Mutating a minibinder against a Rhodobacterales protein

The target is the regulator of ribonuclease activity B domain-containing protein from Rhodobacterales.

Target sequence: MDHNFEAQRRETYDTFKQSKGISLPKTAVVDYAFFIEELDASWPALERALRLEGFQTRRAKDGETLIASIGPIPVTAEDIWHYERIATSIALKHDFYPDGWELAE

Starting binder: MSEEERIRAEARRMLNRTKYALRQVDTEEEARAILRALEAEAGQDIRLARAALEIVREELEELRERGGRPRAGGEYLDDMEDVLERLAQ

In silico complex, binder last:
Amino acid sequence: MDHNFEAQRRETYDTFKQSKGISLPKTAVVDYAFFIEELDASWPALERALRLEGFQTRRAKDGETLIASIGPIPVTAEDIWHYERIATSIALKHDFYPDGWELAE
Amino acid sequence: MSEEERIRAEARRMLNRTKYALRQVDTEEEARAILRALEAEAGQDIRLARAALEIVREELEELRERGGRPRAGGEYLDDMEDVLERLAQ
């Protein structure tokens, strides 16, 4: 399946338009979520690849979502998209698919 | 793993596939087709539809709690809820 990076980028940039009037921190840790479709996907391989690029990883309690965290980074569309693209490119090679992102509390 | 836990896990996988597909399309017509596919899949088992509805509602509640802070991945949750509510009733 061909991943639509342009649509993903557009979504990330558009979410900042929807946040007008909200006080945001200048920097934050960002959590990027990825899910598996194939139950036999290799979690350790993806975790190692992400860690080599500077992400910290954790497995969500649902057993099907991997969280890749990085930061603090500037809370801007450009910086968030930069790392989103990197993490997504790696995840897709391991059959994990992006499920969005959010600022860590 | 209980039967309820298995159904919830299946619902989560269905929702994840649906959310991903919705985020890949550029037109409203394509999005509507994906929502119809969700309706068809979830309509096969009311337990699946109800579990999926619970998950979507939990995600919508989390969005409200965040007060509109920027995030990605929630664009179609209201549309998915509408589909699942019709099936779960």
């Amino acid at each position: 399946m061909d991943h639509n990076f342009e649509a993903q980028r557009r979504e990330t940039y558009d979410t900042f338009k929807q946040s007008k009037g909200i006080s945001l921190p200048k920097t934050a840790v960002v959590d990027y979520a990825f899910f598996i479709e194939e139950l036999d996907a290799s979690w350790p391989a993806l975790e190692r690849a992400l860690r080599l690029e500077g992400f910290q990883t954790r497995r969500a309690k649902d057993g099907e979502t991997l969280i890749a965290s990085i930061g603090p980074i500037p809370v801007t569309a450009e910086d968030i998209w930069h790392y989103e693209r990197i993490a997504t490119s790696i995840a897709l090679k391991h059959d994990f698919y992006p499920d969005g992102w959010e600022l860590a509390e | 793993m209980s039967e309820e836990e298995r159904i919830r896990a299946e619902a989560r996988r269905m929702l994840n596939r649906t959310k991903y597909a919705l985020r890949q399309v550029d037109t409203e017509e394509e999005a509507r087709a994906i929502l119809r596919a969700l309706e068809a899949e979830a309509g096969q088992d009311i337990r699946l539809a109800r579990a999926a509805l619970e998950i979507v509602r939990e995600e919508l509640e989390e969005l409200r709690e965040r007060g509109g802070r920027p995030r990605a991945g929630g664009e179609y949750l209201d549309d998915m809820e509408d589909v699942l509510e019709r099936l779960a009733q």

Nothing here is measured; every structure and outcome is a computed prediction.

Round 1 combines Y20L and R71V. Binder Y20, on helix 1, hydrogen-bonds to target H3 and lies against H3, F35, Y97 and P98. Binder loop residue R71 salt-bridges to target E102 and bonds to T15 through its backbone. The predicted affinity flag reads sharply down. L20 reaches only Y97, and V71 loses the salt bridge. Either loss could matter, and the starting design remains the incumbent.

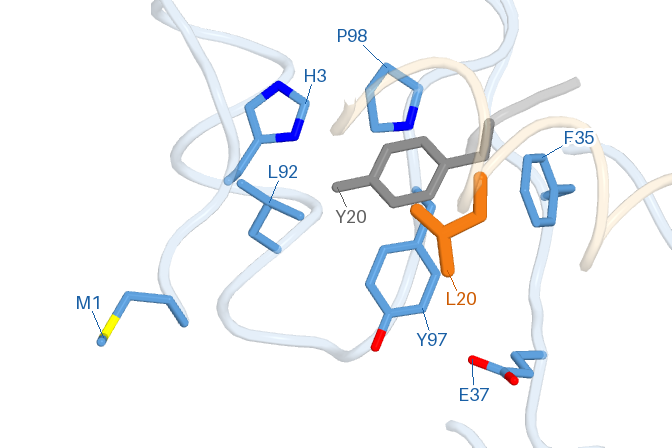
Y20L near target H3, F35, Y97 and P98, with the old side chain gray, the new one orange and target residues blue. Each close-up shows one of several predicted models, with close polar atoms joined by dashes; the text follows the consensus of the predictions, so the two can differ.

Round 2 tries P70M in the binder loop, where proline rests against target T15, F16, S19, L24 and W101. Here is the call: predicted binding is down. Methionine adds packing and a backbone hydrogen bond with target L103, but binder G68 and R71 lose their backbone bonds to S19 and T15. The rigid proline may hold its neighbors in register. P70 stays.

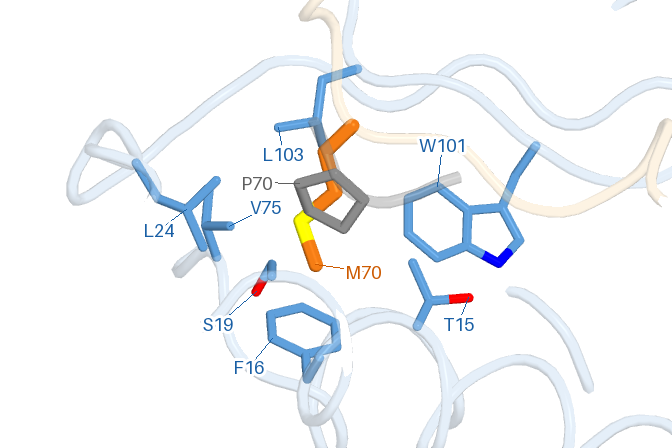
P70M among target T15, F16, S19, L24, W101 and L103.

Round 3 makes Y20D, replacing the ring that meets target H3, F35, Y97 and P98. With Y20D, the modelled affinity for the target falls steeply. The binder cannot be placed reliably, so there are no new contacts to read. A short, charged side chain probably suits this largely aromatic patch poorly. The mutation is dropped.

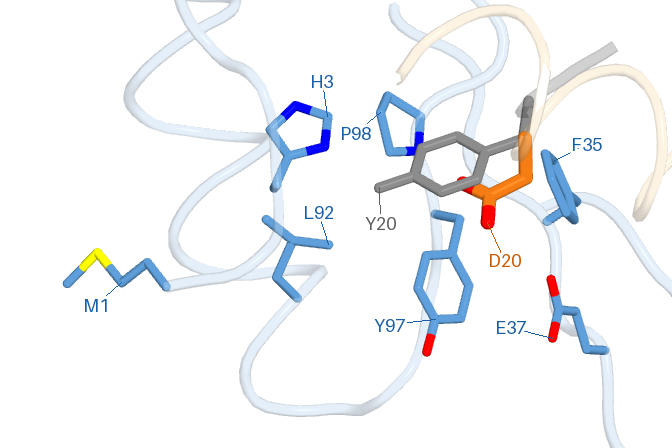
Y20D with target H3, F35, Y97 and P98.

Round 4 tests Q24H on helix 1. Binder Q24 hydrogen-bonds with target N4, using both its side chain and its backbone. What happens to predicted binding is that it goes far down. Histidine leans on target H3 and N4 without making those bonds, suggesting that contact alone cannot replace glutamine's polar pairing. Q24 is retained.

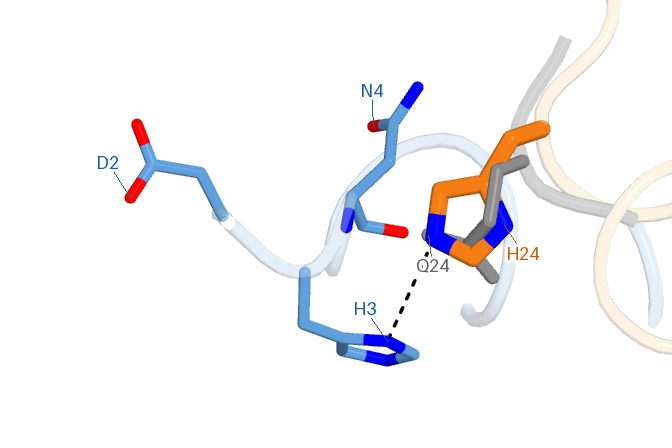
Q24H beside target D2, H3 and N4.

Round 5 makes Y20F, removing the hydroxyl from the binder tyrosine that bonds to target H3. The flag for computed affinity is down, by a wide margin. Phenylalanine still covers target F35, Y97 and P98 but leaves H3, which now bonds to binder Q24. So large a loss from so small a change suggests that the hydroxyl matters in its own right. The incumbent stands.

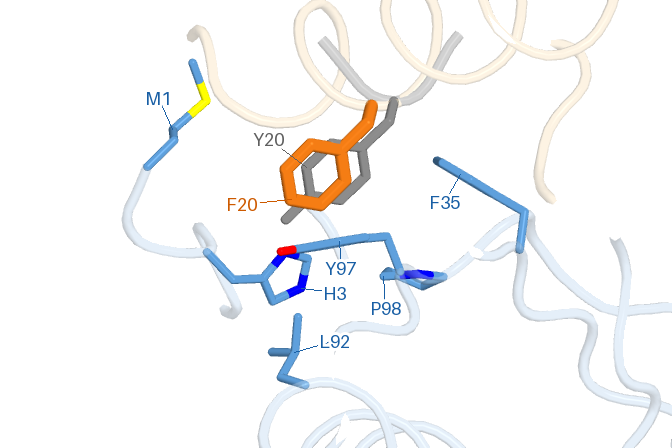
Y20F with target H3, F35, Y97 and P98.

Round 6 pairs R12Y with G67Y. Binder R12, on helix 1, salt-bridges to target D62, while G67 in the binder loop only grazes target I22. The call for the pair is that predicted binding is down. Y12 lies against target D62 and E64 with no charge to offer them, and Y67 finds no lasting partner. The lost salt bridge is a plausible cause, but the mutations are not separated. Neither is kept.

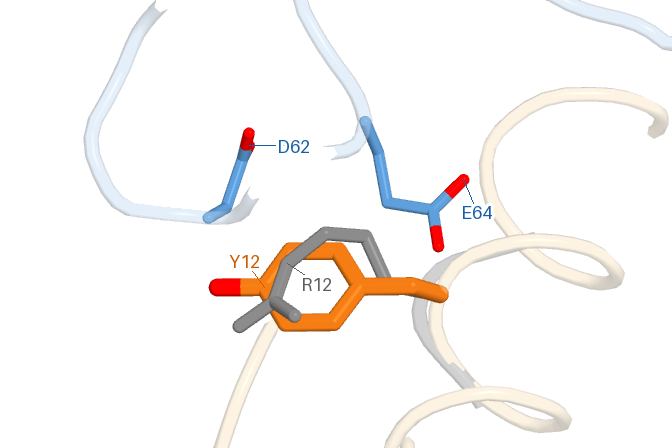
R12Y beside target D62 and E64.

Round 7 combines G68D and P70L in the binder loop. The backbone of G68 bonds to target S19, and P70 sits among target T15, F16, S19, L24 and W101. With both mutations, expected affinity stays about where it was. L70 gains packing and a backbone bond with target L103, while D68 lets go of the target and binder R71 loses its bond to T15. Gains and losses may cancel, and the incumbent is unchanged.

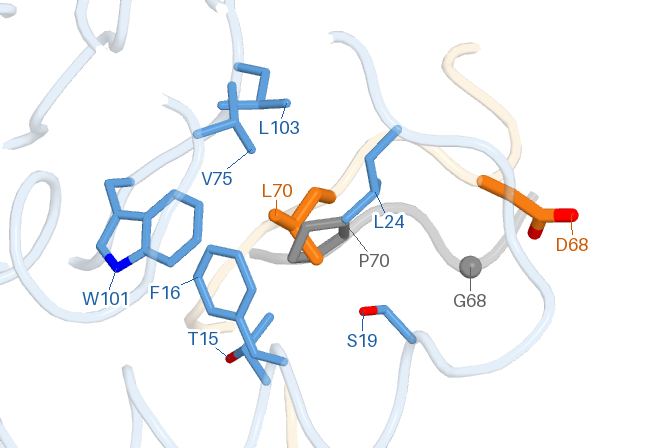
P70L and G68D with target T15, F16, S19, L24, W101 and L103.

Round 8 tries G73M, at a binder loop glycine whose backbone bonds to target E11. What happens to modelled binding is that it goes down. Methionine merely brushes target E11 and D99, and the bond disappears. Binder R23 also trades its bond to the target P98 backbone for a salt bridge with D99. Glycine probably permits a close approach that a large side chain obstructs, and it stays.

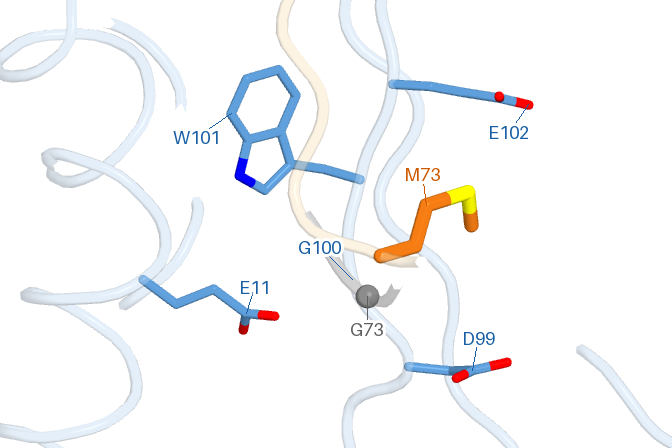
G73M near target E11, D99 and W101.

Round 9 makes E59R on binder helix 3, where glutamate has no persistent target contact. The predicted affinity flag reads up. Arginine has no persistent contact either, so direct interactions do not explain the gain, though binder Q24 picks up a bond to target H3. The charge reversal may improve long-range attraction to the acidic target surface. E59R enters the incumbent.

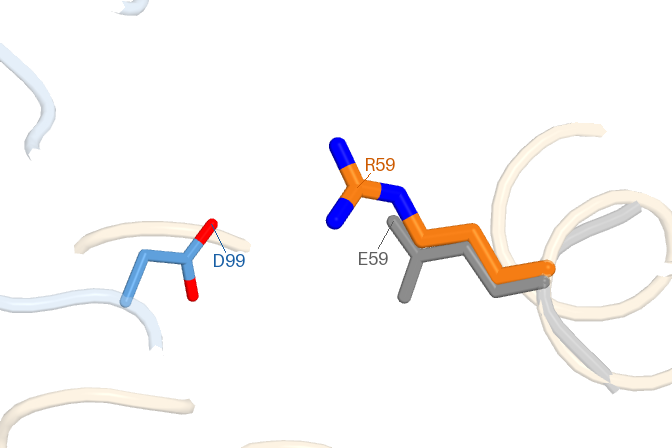
E59R with target D99.

Round 10 combines Y20W and R66N. In the incumbent, Y20 touches target M1, H3, F35, Y97 and P98 and bonds to H3. Binder R66, on helix 3, salt-bridges to target E102 and bonds to the L103 backbone. Here is the call: computed binding is far down. Tryptophan reaches target L92 but gives up M1, F35 and the H3 bond, while N66 holds nothing steadily. Both mutations may contribute, and both are discarded.

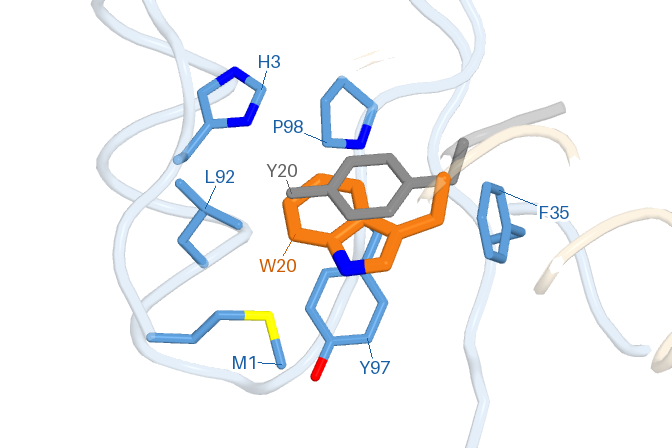
Y20W with target H3, F35, L92, Y97 and P98.

Round 11 tests P70Y. Binder P70 currently nestles among target T15, F16, S19, L24, W101 and L103. With P70Y, predicted affinity falls a long way. Tyrosine makes a backbone bond to L103 but loses F16, and binder G68 loses its bond to S19. The large ring probably fits this site badly and displaces the loop. Proline remains.

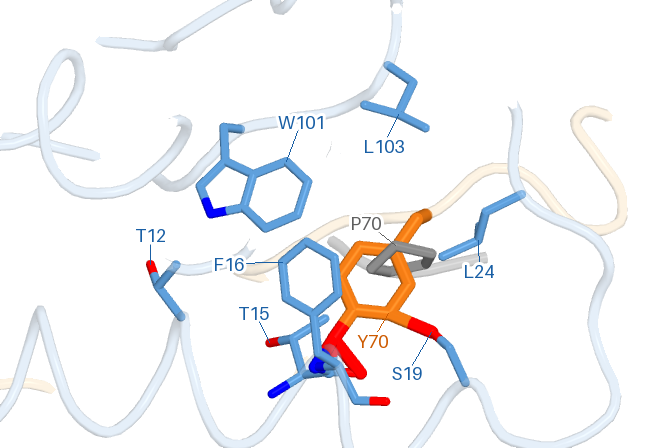
P70Y among target T15, F16, S19, L24, W101 and L103.

Round 12 makes N16K on binder helix 1, where asparagine rests on target F35. What happens to expected binding is that it goes up. Lysine keeps F35 and adds a salt bridge to target D99, which binder K19 also engages more closely. Lysine seems to suit both neighbors, offering a hydrocarbon stem to the ring and a positive tip to the acid. N16K is carried forward with E59R.

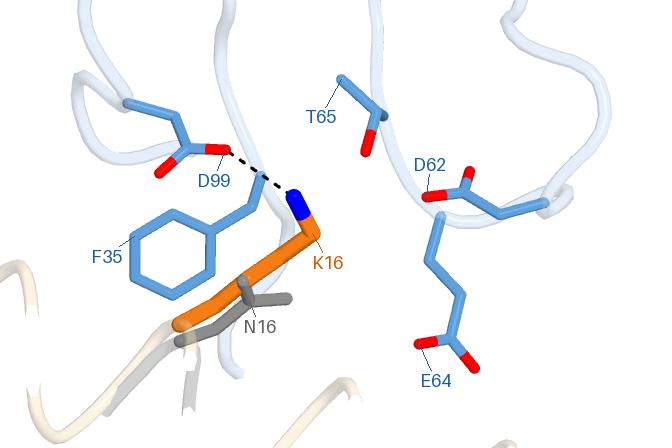
N16K near target F35, T65 and D99.

Round 13 pairs G73R with E75H in the binder loop. G73 bonds through its backbone to target E11, and E75 holds a like charge near that same residue. The modelled affinity flag is steeply down. H75 removes the repulsion, but R73 hardly reaches E11, and binder K19 and R23 lose their bonds to the target backbone at D99 and P98. The resemblance to G73M points toward the missing glycine, although E75H may share the cost. Neither is adopted.

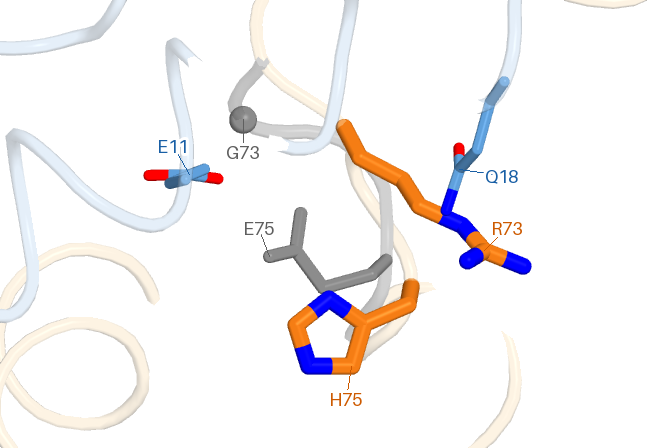
G73R and E75H near target E11 and Q18, with the old binder laid onto the new pose.

Round 14 combines R66K and R71Q. Binder R66 salt-bridges to target E102 and E105 and bonds to the L103 backbone. Binder R71 lies against E102 and bonds by its backbone to target T15. The call for this pair is that predicted binding is up. K66 keeps only the E102 bridge, Q71 preserves the contacts of R71, and binder K16 gains a hydrogen bond to target T65. The local contacts do not explain the gain, and neither mutation can be credited alone. Both join the incumbent.

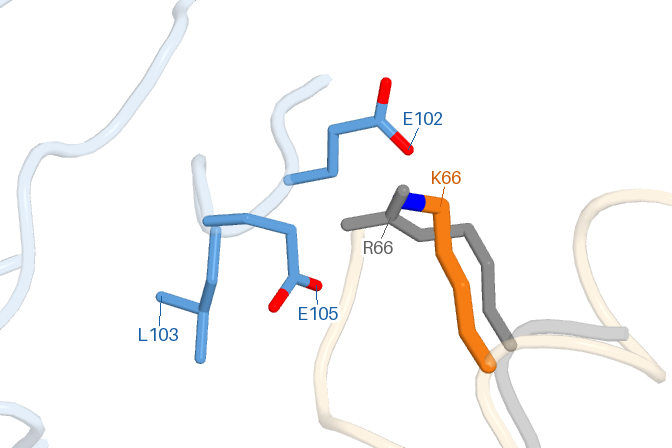
R66K beside target E102, L103 and E105.

Round 15 tries P70L alone, replacing the binder proline that now touches target T15, F16, L24 and W101. With P70L, computed affinity falls. Leucine keeps these partners and adds target L103, backbone bond included, but binder G68 again loses target S19. As with methionine and tyrosine, proline's control of loop shape may outweigh the added contact. The even result in round 7 involves both G68D and an earlier incumbent, so the difference has no single clear cause. P70 is kept.

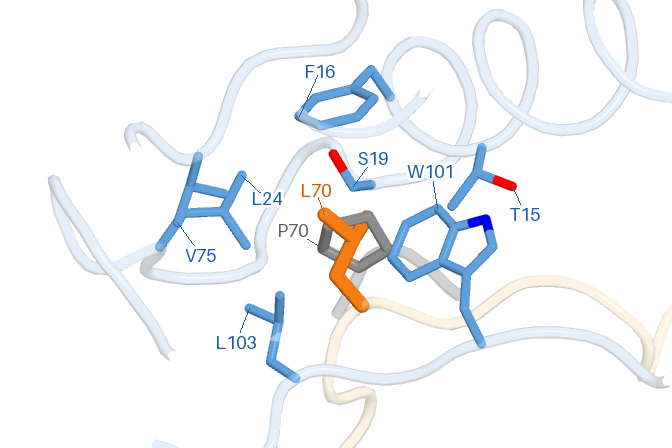
P70L among target T15, F16, S19, L24, W101 and L103.

Round 16 makes R69V in the binder loop, where arginine salt-bridges to target E105. What happens to predicted binding is that it roughly stays put. Valine settles against target L24, and binder P70 exchanges contact with target T15 for S19. Hydrophobic contact may offset the lost charge pair. The incumbent keeps R69.

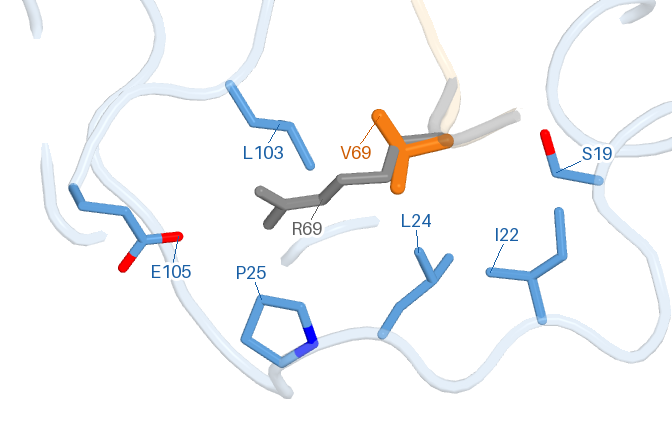
R69V near target S19, L24 and E105.

Round 17 tests Q71D in the binder loop. Glutamine lies against target E102 and bonds through its backbone to target T15. The flag for predicted affinity is far down. Aspartate retains both contacts, but binder K16 loses target T65 and binder P70 loses target W101. A negative charge beside E102 probably causes repulsion that unsettles the loop. Q71 stays.

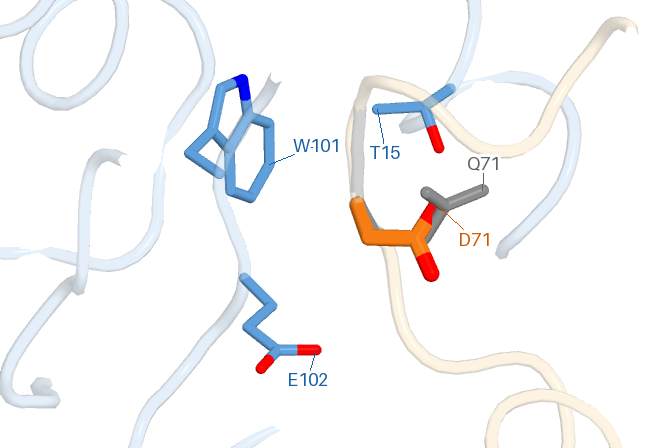
Q71D with target T15, W101 and E102.

The best design carries N16K, E59R, R66K and R71Q. It is predicted to bind far better than the start, with a confidently modelled interface.

Final binder: MSEEERIRAEARRMLKRTKYALRQVDTEEEARAILRALEAEAGQDIRLARAALEIVRERLEELREKGGRPQAGGEYLDDMEDVLERLAQ

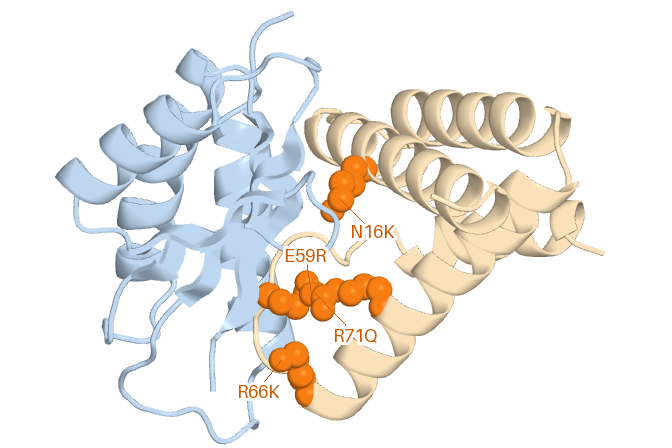
The final complex, with the target pale blue, the binder pale orange and the side chains that differ from the start as orange spheres.

On binder helix 1, the predictions favor tyrosine at position 20, with its ring on target F35, Y97 and P98 and a hydrogen bond to H3. Even phenylalanine is a poor substitute. They also favor glutamine at binder position 24, for hydrogen bonds to target H3 and N4, and lysine at 16, to span target F35 and D99.

Around these anchors, the predictions favor positive side chains facing the target's acids. In the final model, binder R13 pairs with target E64, K19 with D99, R23 with E11, and both R59 and K66 with E102. Positive charge is not needed everywhere, since valine does about as well as arginine at binder position 69 and neutral glutamine serves at 71.

In the binder loop, they favor proline at 70 against target F16, L24 and W101, and glycine at 73 beside target E11. These appear to support the backbone bonds of binder G68, Q71, A72 and G73. The changes to avoid, by these predictions, are an acid at 20 or 71, a bulky side chain at 70 or 73, and extra packing that costs existing hydrogen bonds.